# Reading a minibinder interface on a glutamine amidotransferase

A glutamate on a target loop stands out in this site, a negative charge beside a strand and helices rich in isoleucine, leucine and valine. The target is a bacterial glutamine amidotransferase, possibly a single domain of it, and the binder is a 67-residue miniprotein. All structures and binding effects here are computed, not measured.

Target sequence: MVIGICLGSQLIGEALGAAVCQSPEKEIGHYPITLTEAGLRHPFIDHFGSPLTVGHWHNDMPGLTDQATVLAESEGCPRQIVQYGNFIYGFQCHMEFTVEAVEGLIQHSQQELADAQRKRFIRSVAEMRTWNYQEMNRKLWQFLDRLVENHQQ

Starting binder: RFFENGDPVIVKLNEEYRKPYTKKDFEEIKKALLIIIEAVEKGLPRSYIEDSIKKLESYGFDVVIYQ

Folding the sequences together gives this model.
């Protein structure tokens, strides 16, 4: 199984021949994703529930190959989780974010945050520093555990 | 035993990495990703992707094997 996160997902799409696209909206901070019909039926994803609030920090999104299936979307981005094949996943969202990782991004991205303040899907610094990342992280761990357990049969 | 049990390979840019990429850098990253993807799809041993993992790490990616 190969899983790309954010830029990693975009470059997987590129490597498979699907160009990176600009997302309809920039997203920074925690906003909900919803599962598509394919996501709701997916045995490794359905435990996410719909909606699930997850971390974001992006302006672009992965391209879609002819074989790609979109498993999740957000109001700002139609390609939040993409499956390119039986073994290849791209997550545009950041289900791995911790408070420490987000603090590092805040410290190094002050101009980007200032420039983005009027956009629709931008959390404040205060909101990002106080949000509980742990439920989102557990959903990601459960997805990874299901992948491992399914191959043990 | 690498891929035989479906151990996930997670590819993520380190948030502290700040070096801009050239066009050549993107091509090298894409080549490394294709080698990893092919090895995973074919169930090849981890030794087949070790150089590609090091290549991605040299471009600022964290490559984690979940076990």
């Amino acid at each position: 199984m190969v899983i790309g996160i954010c830029l990693g997902s975009q470059l997987i799409g590129e490597a498979l021949g699907a160009a990176v696209c600009q997302s309809p909206e920039k997203e920074i901070g925690h906003y909900p994703i919803t599962l598509t019909e394919a996501g709701l039926r997916h045995p490794f994803i359905d435990h996410f529930g719909s909606p699930l609030t997850v971390g974001h920090w992006h302006n672009d999104m992965p391209g879609l190959t002819d074989q790609a299936t979109v498993l999740a979307e957000s109001e700002g981005c139609p390609r939040q989780i993409v499956q390119y094949g039986n073994f290849i996943y791209g997550f545009q969202c950041h289900m791995e974010f911790t408070v420490e990782a987000v603090e590092g991004l805040i410290q190094h991205s002050q101009q980007e945050l200032a420039d983005a303040q009027r956009k629709r899907f931008i959390r404040s610094v205060a909101e990002m520093r106080t949000w509980n990342y742990q439920e989102m992280n557990r959903k990601l761990w459960q997805f990874l555990d299901r992948l491992v357990e399914n191959h043990q049969q | 035993r690498f891929f035989e049990n479906g151990d996930p390979v997670i590819v993520k840019l380190n948030e502290e990495y700040r070096k801009p990429y050239t066009k050549k850098d993107f091509e090298e990253i894409k080549k490394a990703l294709l080698i990893i993807i092919e090895a995973v799809e074919k169930g090849l041993p981890r030794s087949y992707i070790e150089d590609s993992i090091k290549k991605l790490e040299s471009y600022g990616f964290d490559v984690v094997i979940y076990q």

The binder's first strand pairs with the target's, through backbone hydrogen bonds from binder V9 and V11 to target M1, I3 and I5. Binder K12 forms a salt bridge with the loop glutamate, E96, while the binder's first helix lies against target L11, I12, E14 and A15. Each design modifies the reference, the best binder so far, initially the starting sequence.

## Design 1: F2H, P8V, K55I, Y66L

These substitutions would impair recognition of the target. True?

Prediction: Not true; recognition stays about steady, and the reference is kept.

On the first strand, binder V8 gains target I3 but gives up the proline's contacts with L144 and V148. On the second, binder L66 retains target L144 but lacks the hydroxyl that bonds to D145. Binder positions 2 and 55 make no lasting contact.

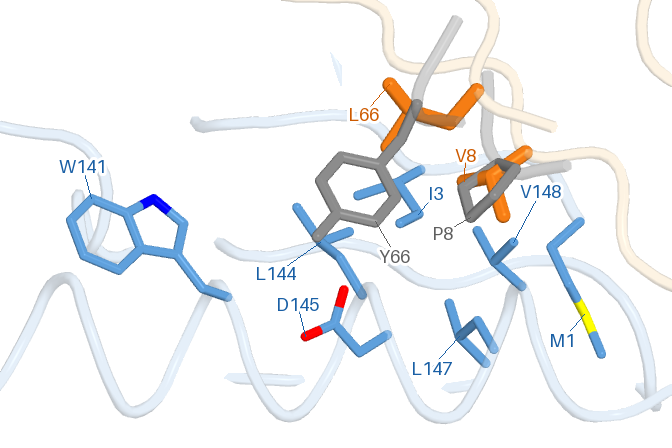
P8V and Y66L near target M1, I3, L144 and D145, with old side chains gray, new ones orange and target residues blue. Only one of the repeated predictions is pictured each time, with dashes for its possible hydrogen bonds; the discussion ignores those that don't recur across predictions.

## Design 2: V9E, K12M

How does this pair alter the interaction with the target?

Prediction: It is greatly diminished, so the reference stands.

Binder E9 keeps its backbone bond to target M1 but loses the one to I3. Uncharged binder M12 cannot form the salt bridge with target E96, and the binder shifts position. Either substitution could be unsettling the strand pairing.

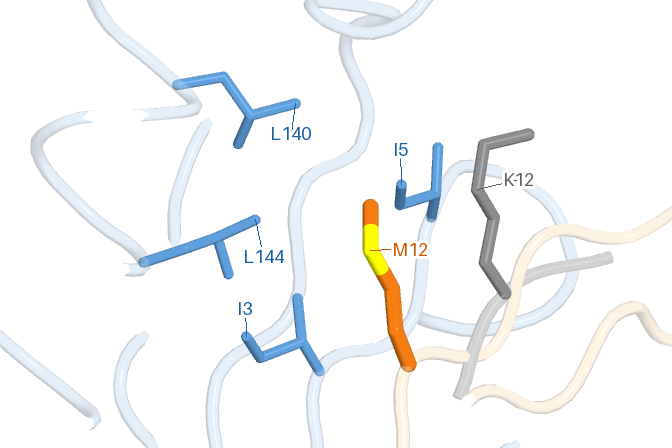
K12M near target I3, I5 and L144, with the old binder overlaid on the new pose.

## Design 3: E15Q, Y21M, K30A, E41D

Assume these substitutions are introduced. Is binding expected to drop?

Prediction: Yes, sharply, and none is kept.

Binder loop residues Q15 and M21 gain packing against target F97 and L7, respectively. In the first helix, however, A30 loses the salt bridge to target E14, and binder L34 and I37 slip off target A15 and L16. A less secure helix may outweigh the gains.

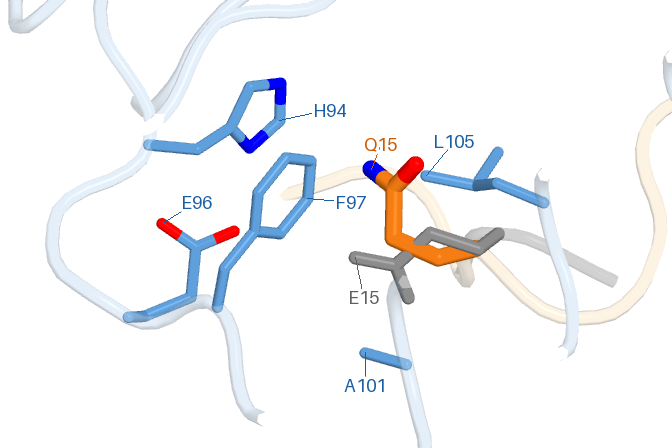
E15Q near target E96, F97 and L105.

## Design 4: P8I, F26L

Would swapping the reference for this variant improve our binder?

Prediction: Yes, an improvement. It becomes the reference.

Binder I8 keeps the proline's contacts with target M1, L144, L147 and V148 and adds I3, while binder D7 gains a backbone bond to target M1. Isoleucine suits a strand and may fill this hydrophobic patch better than the shorter valine. Binder L26 rests on target L11 as phenylalanine does, and neither substitution is tested alone.

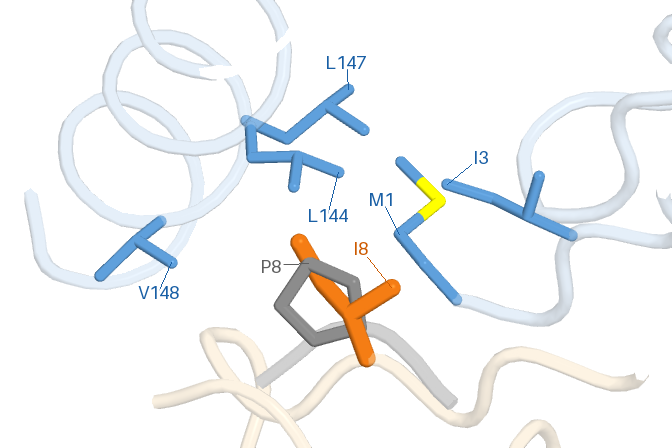
P8I among target M1, I3, L144, L147 and V148.

## Design 5: N5H, K12V, K30R, L34Y

This set would weaken recognition. True?

Prediction: True, and severely. The reference is unchanged.

Binder V12 still touches target I5 but has no charge to offer E96. Binder H5, R30 and Y34 maintain contact with target H151, E14 and A15, respectively, so the missing salt bridge is a plausible cause, though not an isolated one.

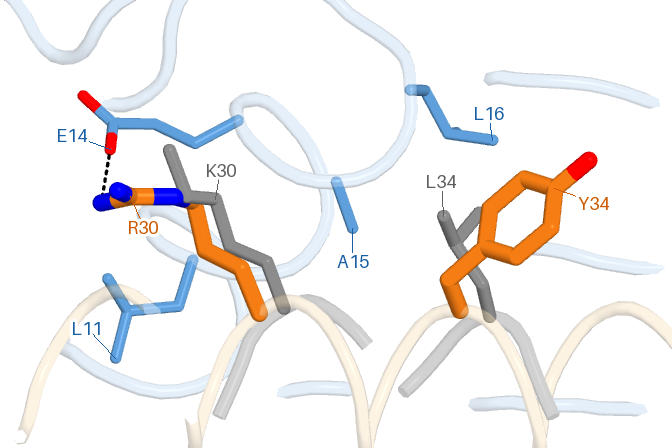
K30R and L34Y near target L11, E14, A15 and L16.

## Design 6: L13F, E15K, I37P, Y66K

What do these substitutions do to the interaction?

Prediction: It is much diminished, and all are discarded.

The binder cannot be placed reliably, so there are no new contacts to interpret. In the reference, binder I37 sits in the first helix against target V2 and I88. Proline tends to break helices, which makes I37P a suspect without clearing the others.

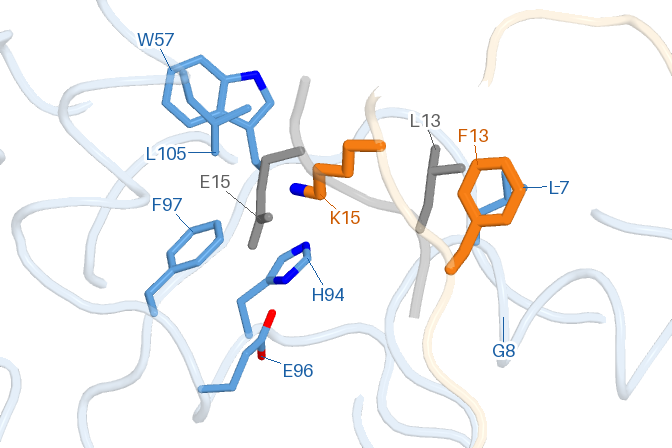
E15K and L13F with target L7, H94, E96 and L105.

## Design 7: R18F, Y66I

Suppose both substitutions are made. Does modelled binding fall?

Prediction: No, it stays about level, and the reference remains.

Binder R18 only grazes target L105, H108 and S109, and F18 finds no steady partner here. Binder I66 loses the hydrogen bond to target D145 and most of its packing, suggesting that the tyrosine is dispensable.

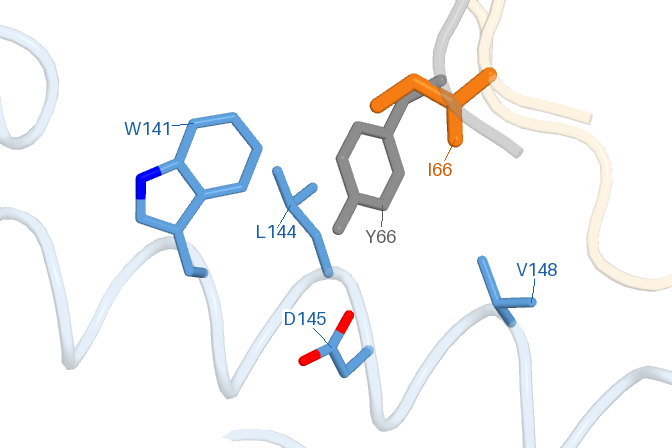
Y66I near target W141, L144, D145 and V148.

## Design 8: R18F, I53V

Would this variant serve better than the reference?

Prediction: No, it is a lateral change and is not adopted.

This time binder F18 reaches from its loop to target H108, without evident benefit. Position 53, in the binder's second helix, has no stable target contact with either side chain.

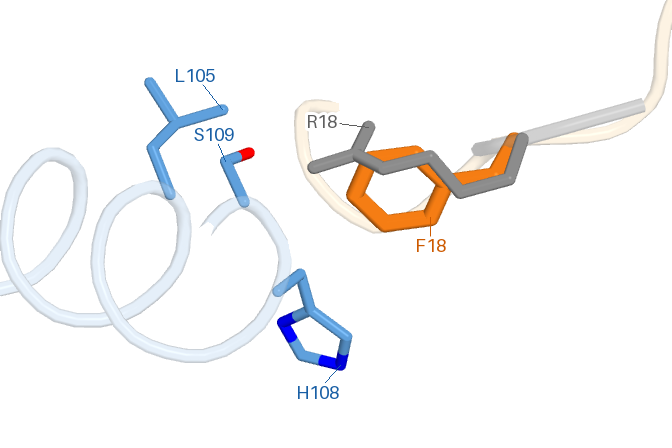
R18F beside target L105, H108 and S109.

## Design 9: N5S, R18K, K30R, E41K

Recognition would suffer from these substitutions. True?

Prediction: True, it is impaired. The reference holds.

Binder S5 adds a hydrogen bond to the backbone of target H151, and binder K18 remains marginal. Binder R30 preserves the salt bridge with target E14, and K41 still meets target F87. These contacts do not explain the decline.

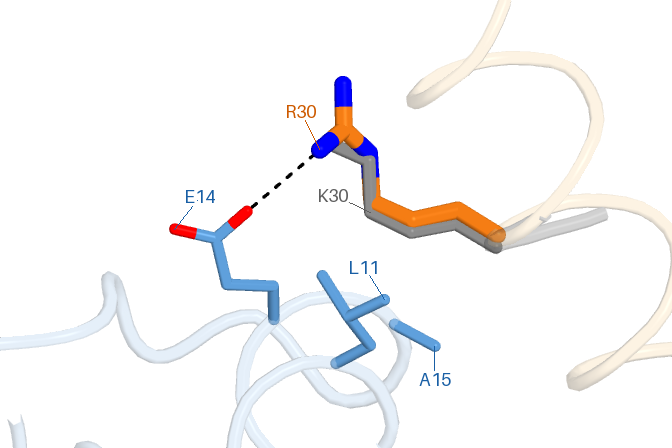
K30R beside target L11, E14 and A15.

## Design 10: I10T, V11I, E16S, L26M

How does the interaction respond to this set?

Prediction: It weakens greatly, so nothing carries forward.

Binder I10 nestles against target I3, I5 and L144, whereas the smaller, more polar threonine retains only I3. Binder Y66 also loses target L144 and D145. Binder I11 and M26 preserve their positions' contacts and S16 has none, so poorer hydrophobic packing at position 10 is the likeliest explanation.

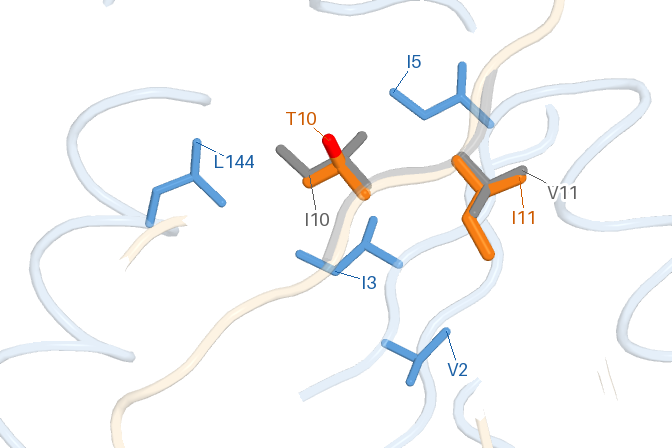
V11I and I10T near target V2, I3, I5 and L144.

## Design 11: N5L, F61Y

With this pair in place, is binding predicted to drop?

Prediction: Yes, steeply. The reference stays.

Binder L5 still touches target H151. On the binder's second strand, F61 contacts target L7 and L11, but Y61 keeps only L11. The added hydroxyl may be unwelcome among leucines, although N5L could also contribute.

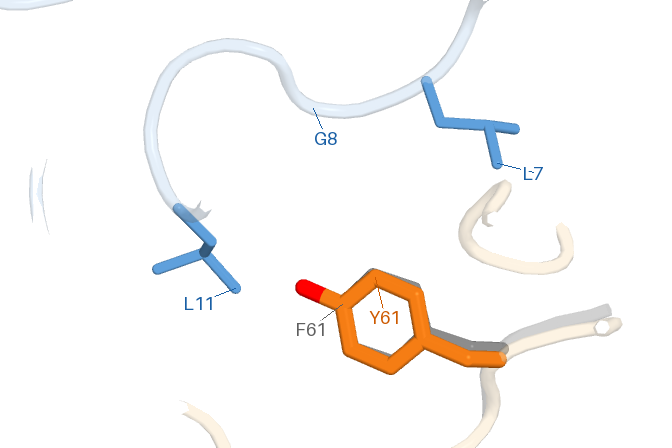
F61Y near target L7, G8 and L11.

## Design 12: V11F, E15D

Would trading the reference for this variant be a step up?

Prediction: No, a step sideways, so the reference is retained.

Binder F11 preserves the strand's backbone bonds and adds packing against target V2, I3, G4, G8 and I12. The target's glycines may leave room for the ring. Binder D15 avoids the like-charge approach of E15 to target E96, yet these attractive features bring no net gain.

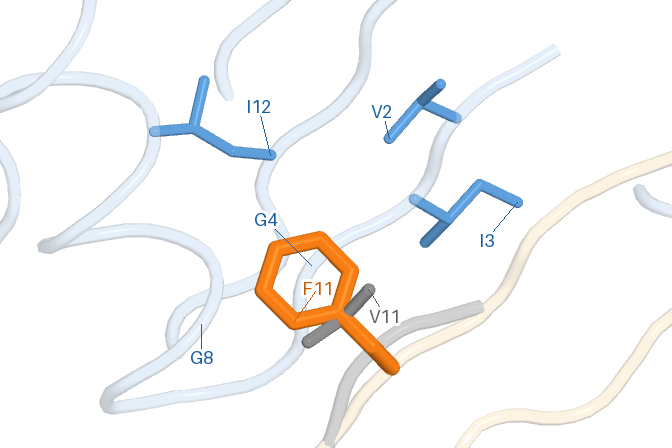
V11F among target V2, I3, G4, G8 and I12.

## Design 13: L33F, Y66W

These larger side chains would impair recognition. True?

Prediction: Not true; it is about the same, and the reference continues.

Binder F33 covers target L11 and I12 just as leucine does. Binder W66 exchanges target V148 for W141 and still hydrogen-bonds to D145. Both positions seem to accept extra bulk of similar chemistry.

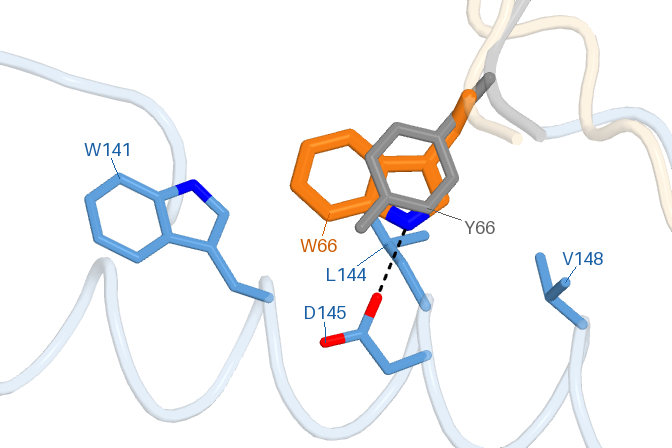
Y66W near target W141, L144, D145 and V148.

## Design 14: E4K, R18F, Y21H, E41K

How do these substitutions change the interaction?

Prediction: It is enhanced, and this design becomes the reference.

Binder F18 settles against target L105 and H108, surfaces suited to an aromatic ring, and binder E15 gains target A101. Binder H21 eases off target L7, K41 stays on target F87, and K4 has no steady contact. Since R18F brings no gain in designs 7 and 8, the benefit may depend on the combination, perhaps through a repositioned loop.

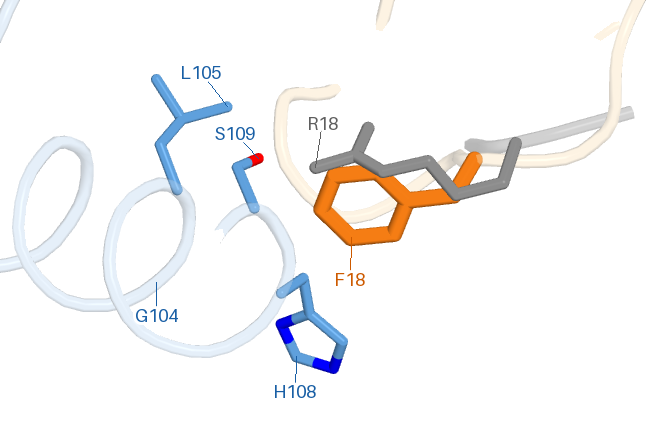
R18F beside target G104, L105, H108 and S109.

## Design 15: E15Y, F18H, I29D, V40E

Assume this set is introduced. Should we expect binding to drop?

Prediction: Yes, by a wide margin. The set is dropped.

Binder Y15, H18 and E40 all make new hydrogen bonds to the target. But D29 and E40 put charges from the binder's helix against hydrophobic target L11, M1 and V2, and binder K12 loses its salt bridge with target E96. Stripping water from these carboxylates probably costs more than the new bonds repay.

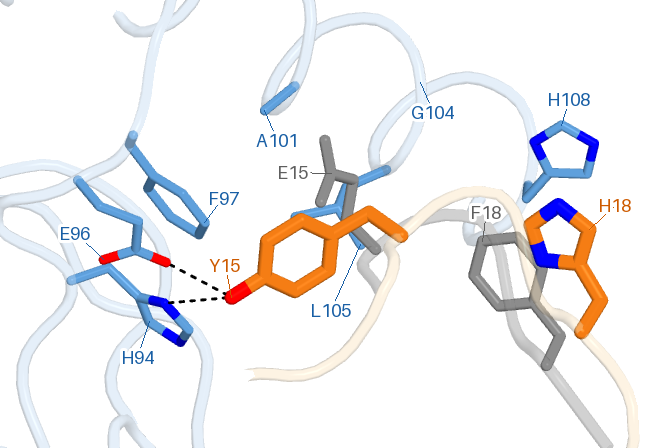
E15Y and F18H near target H94, E96, L105 and H108.

## Design 16: G6I, K12Y, F18T, Q67M

Would this variant improve on the reference?

Prediction: No, it is a large setback and is set aside.

Binder Y12 keeps target I5 but forfeits the E96 salt bridge, while binder I8 and I10 lose some packing. Binder T18 holds only target H108, and I6 and M67 lack steady contacts. The losses again point toward the first strand.

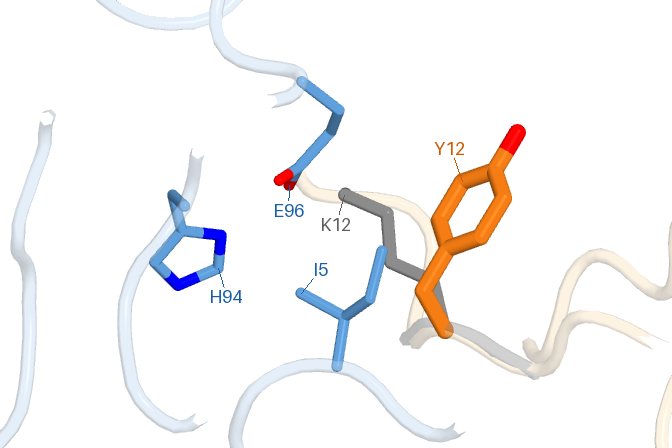
K12Y near target I5, H94 and E96.

## Design 17: K30R, L33E

This pair would harm recognition. True?

Prediction: True, it is strongly impaired, and the reference is kept.

Binder R30 maintains the salt bridge with target E14. Binder E33 hydrogen-bonds to the backbone of target I12, but presses a charge against L11 and I12. Because phenylalanine is tolerated there, burying that charge is a likely problem, though R30 may share the blame.

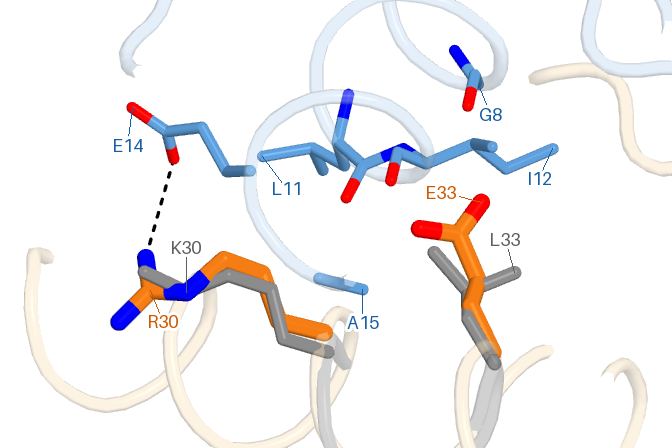
K30R and L33E near target L11, I12, E14 and A15.

## What the target wants

The best binder overall is design 14, carrying E4K, P8I, R18F, Y21H, F26L and E41K. It is predicted to be far better than the start, with a confidently modelled interface.

Final binder: RFFKNGDIVIVKLNEEYFKPHTKKDLEEIKKALLIIIEAVKKGLPRSYIEDSIKKLESYGFDVVIYQ

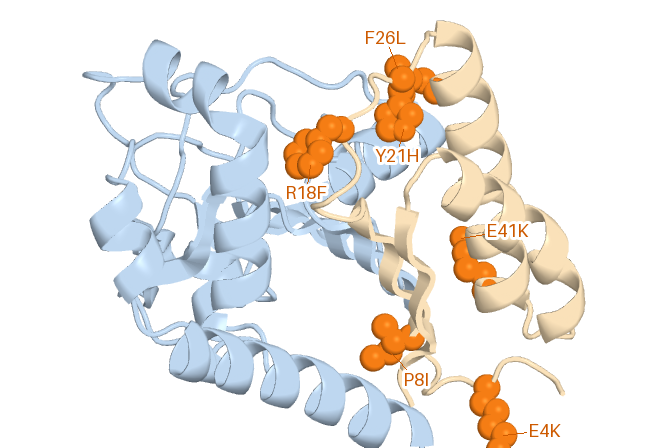
The final complex, with the target pale blue, the binder pale orange and side chains that differ from the start as orange spheres.

The predictions favor a binder strand whose backbone pairs with target M1, I3 and I5, with isoleucines at binder positions 8 and 10 for hydrophobic packing. They also favor binder K12 opposite target E96: every design replacing it fares far worse, although always alongside other substitutions.

Along the binder's first helix, they favor hydrophobic side chains at 26, 29, 33, 37 and 40, and lysine at 30 facing target E14. Arginine keeps that salt bridge but appears only in poorer designs. Phenylalanine suits binder position 61 and, in the final combination, position 18, while positions 11 and 66 tolerate some variety.

The predictions argue against acidic residues on the helix's hydrophobic face, proline within that helix, and hydroxyl groups at binder positions 10 and 61. On this target, added contacts or hydrogen bonds alone do not guarantee better predicted binding.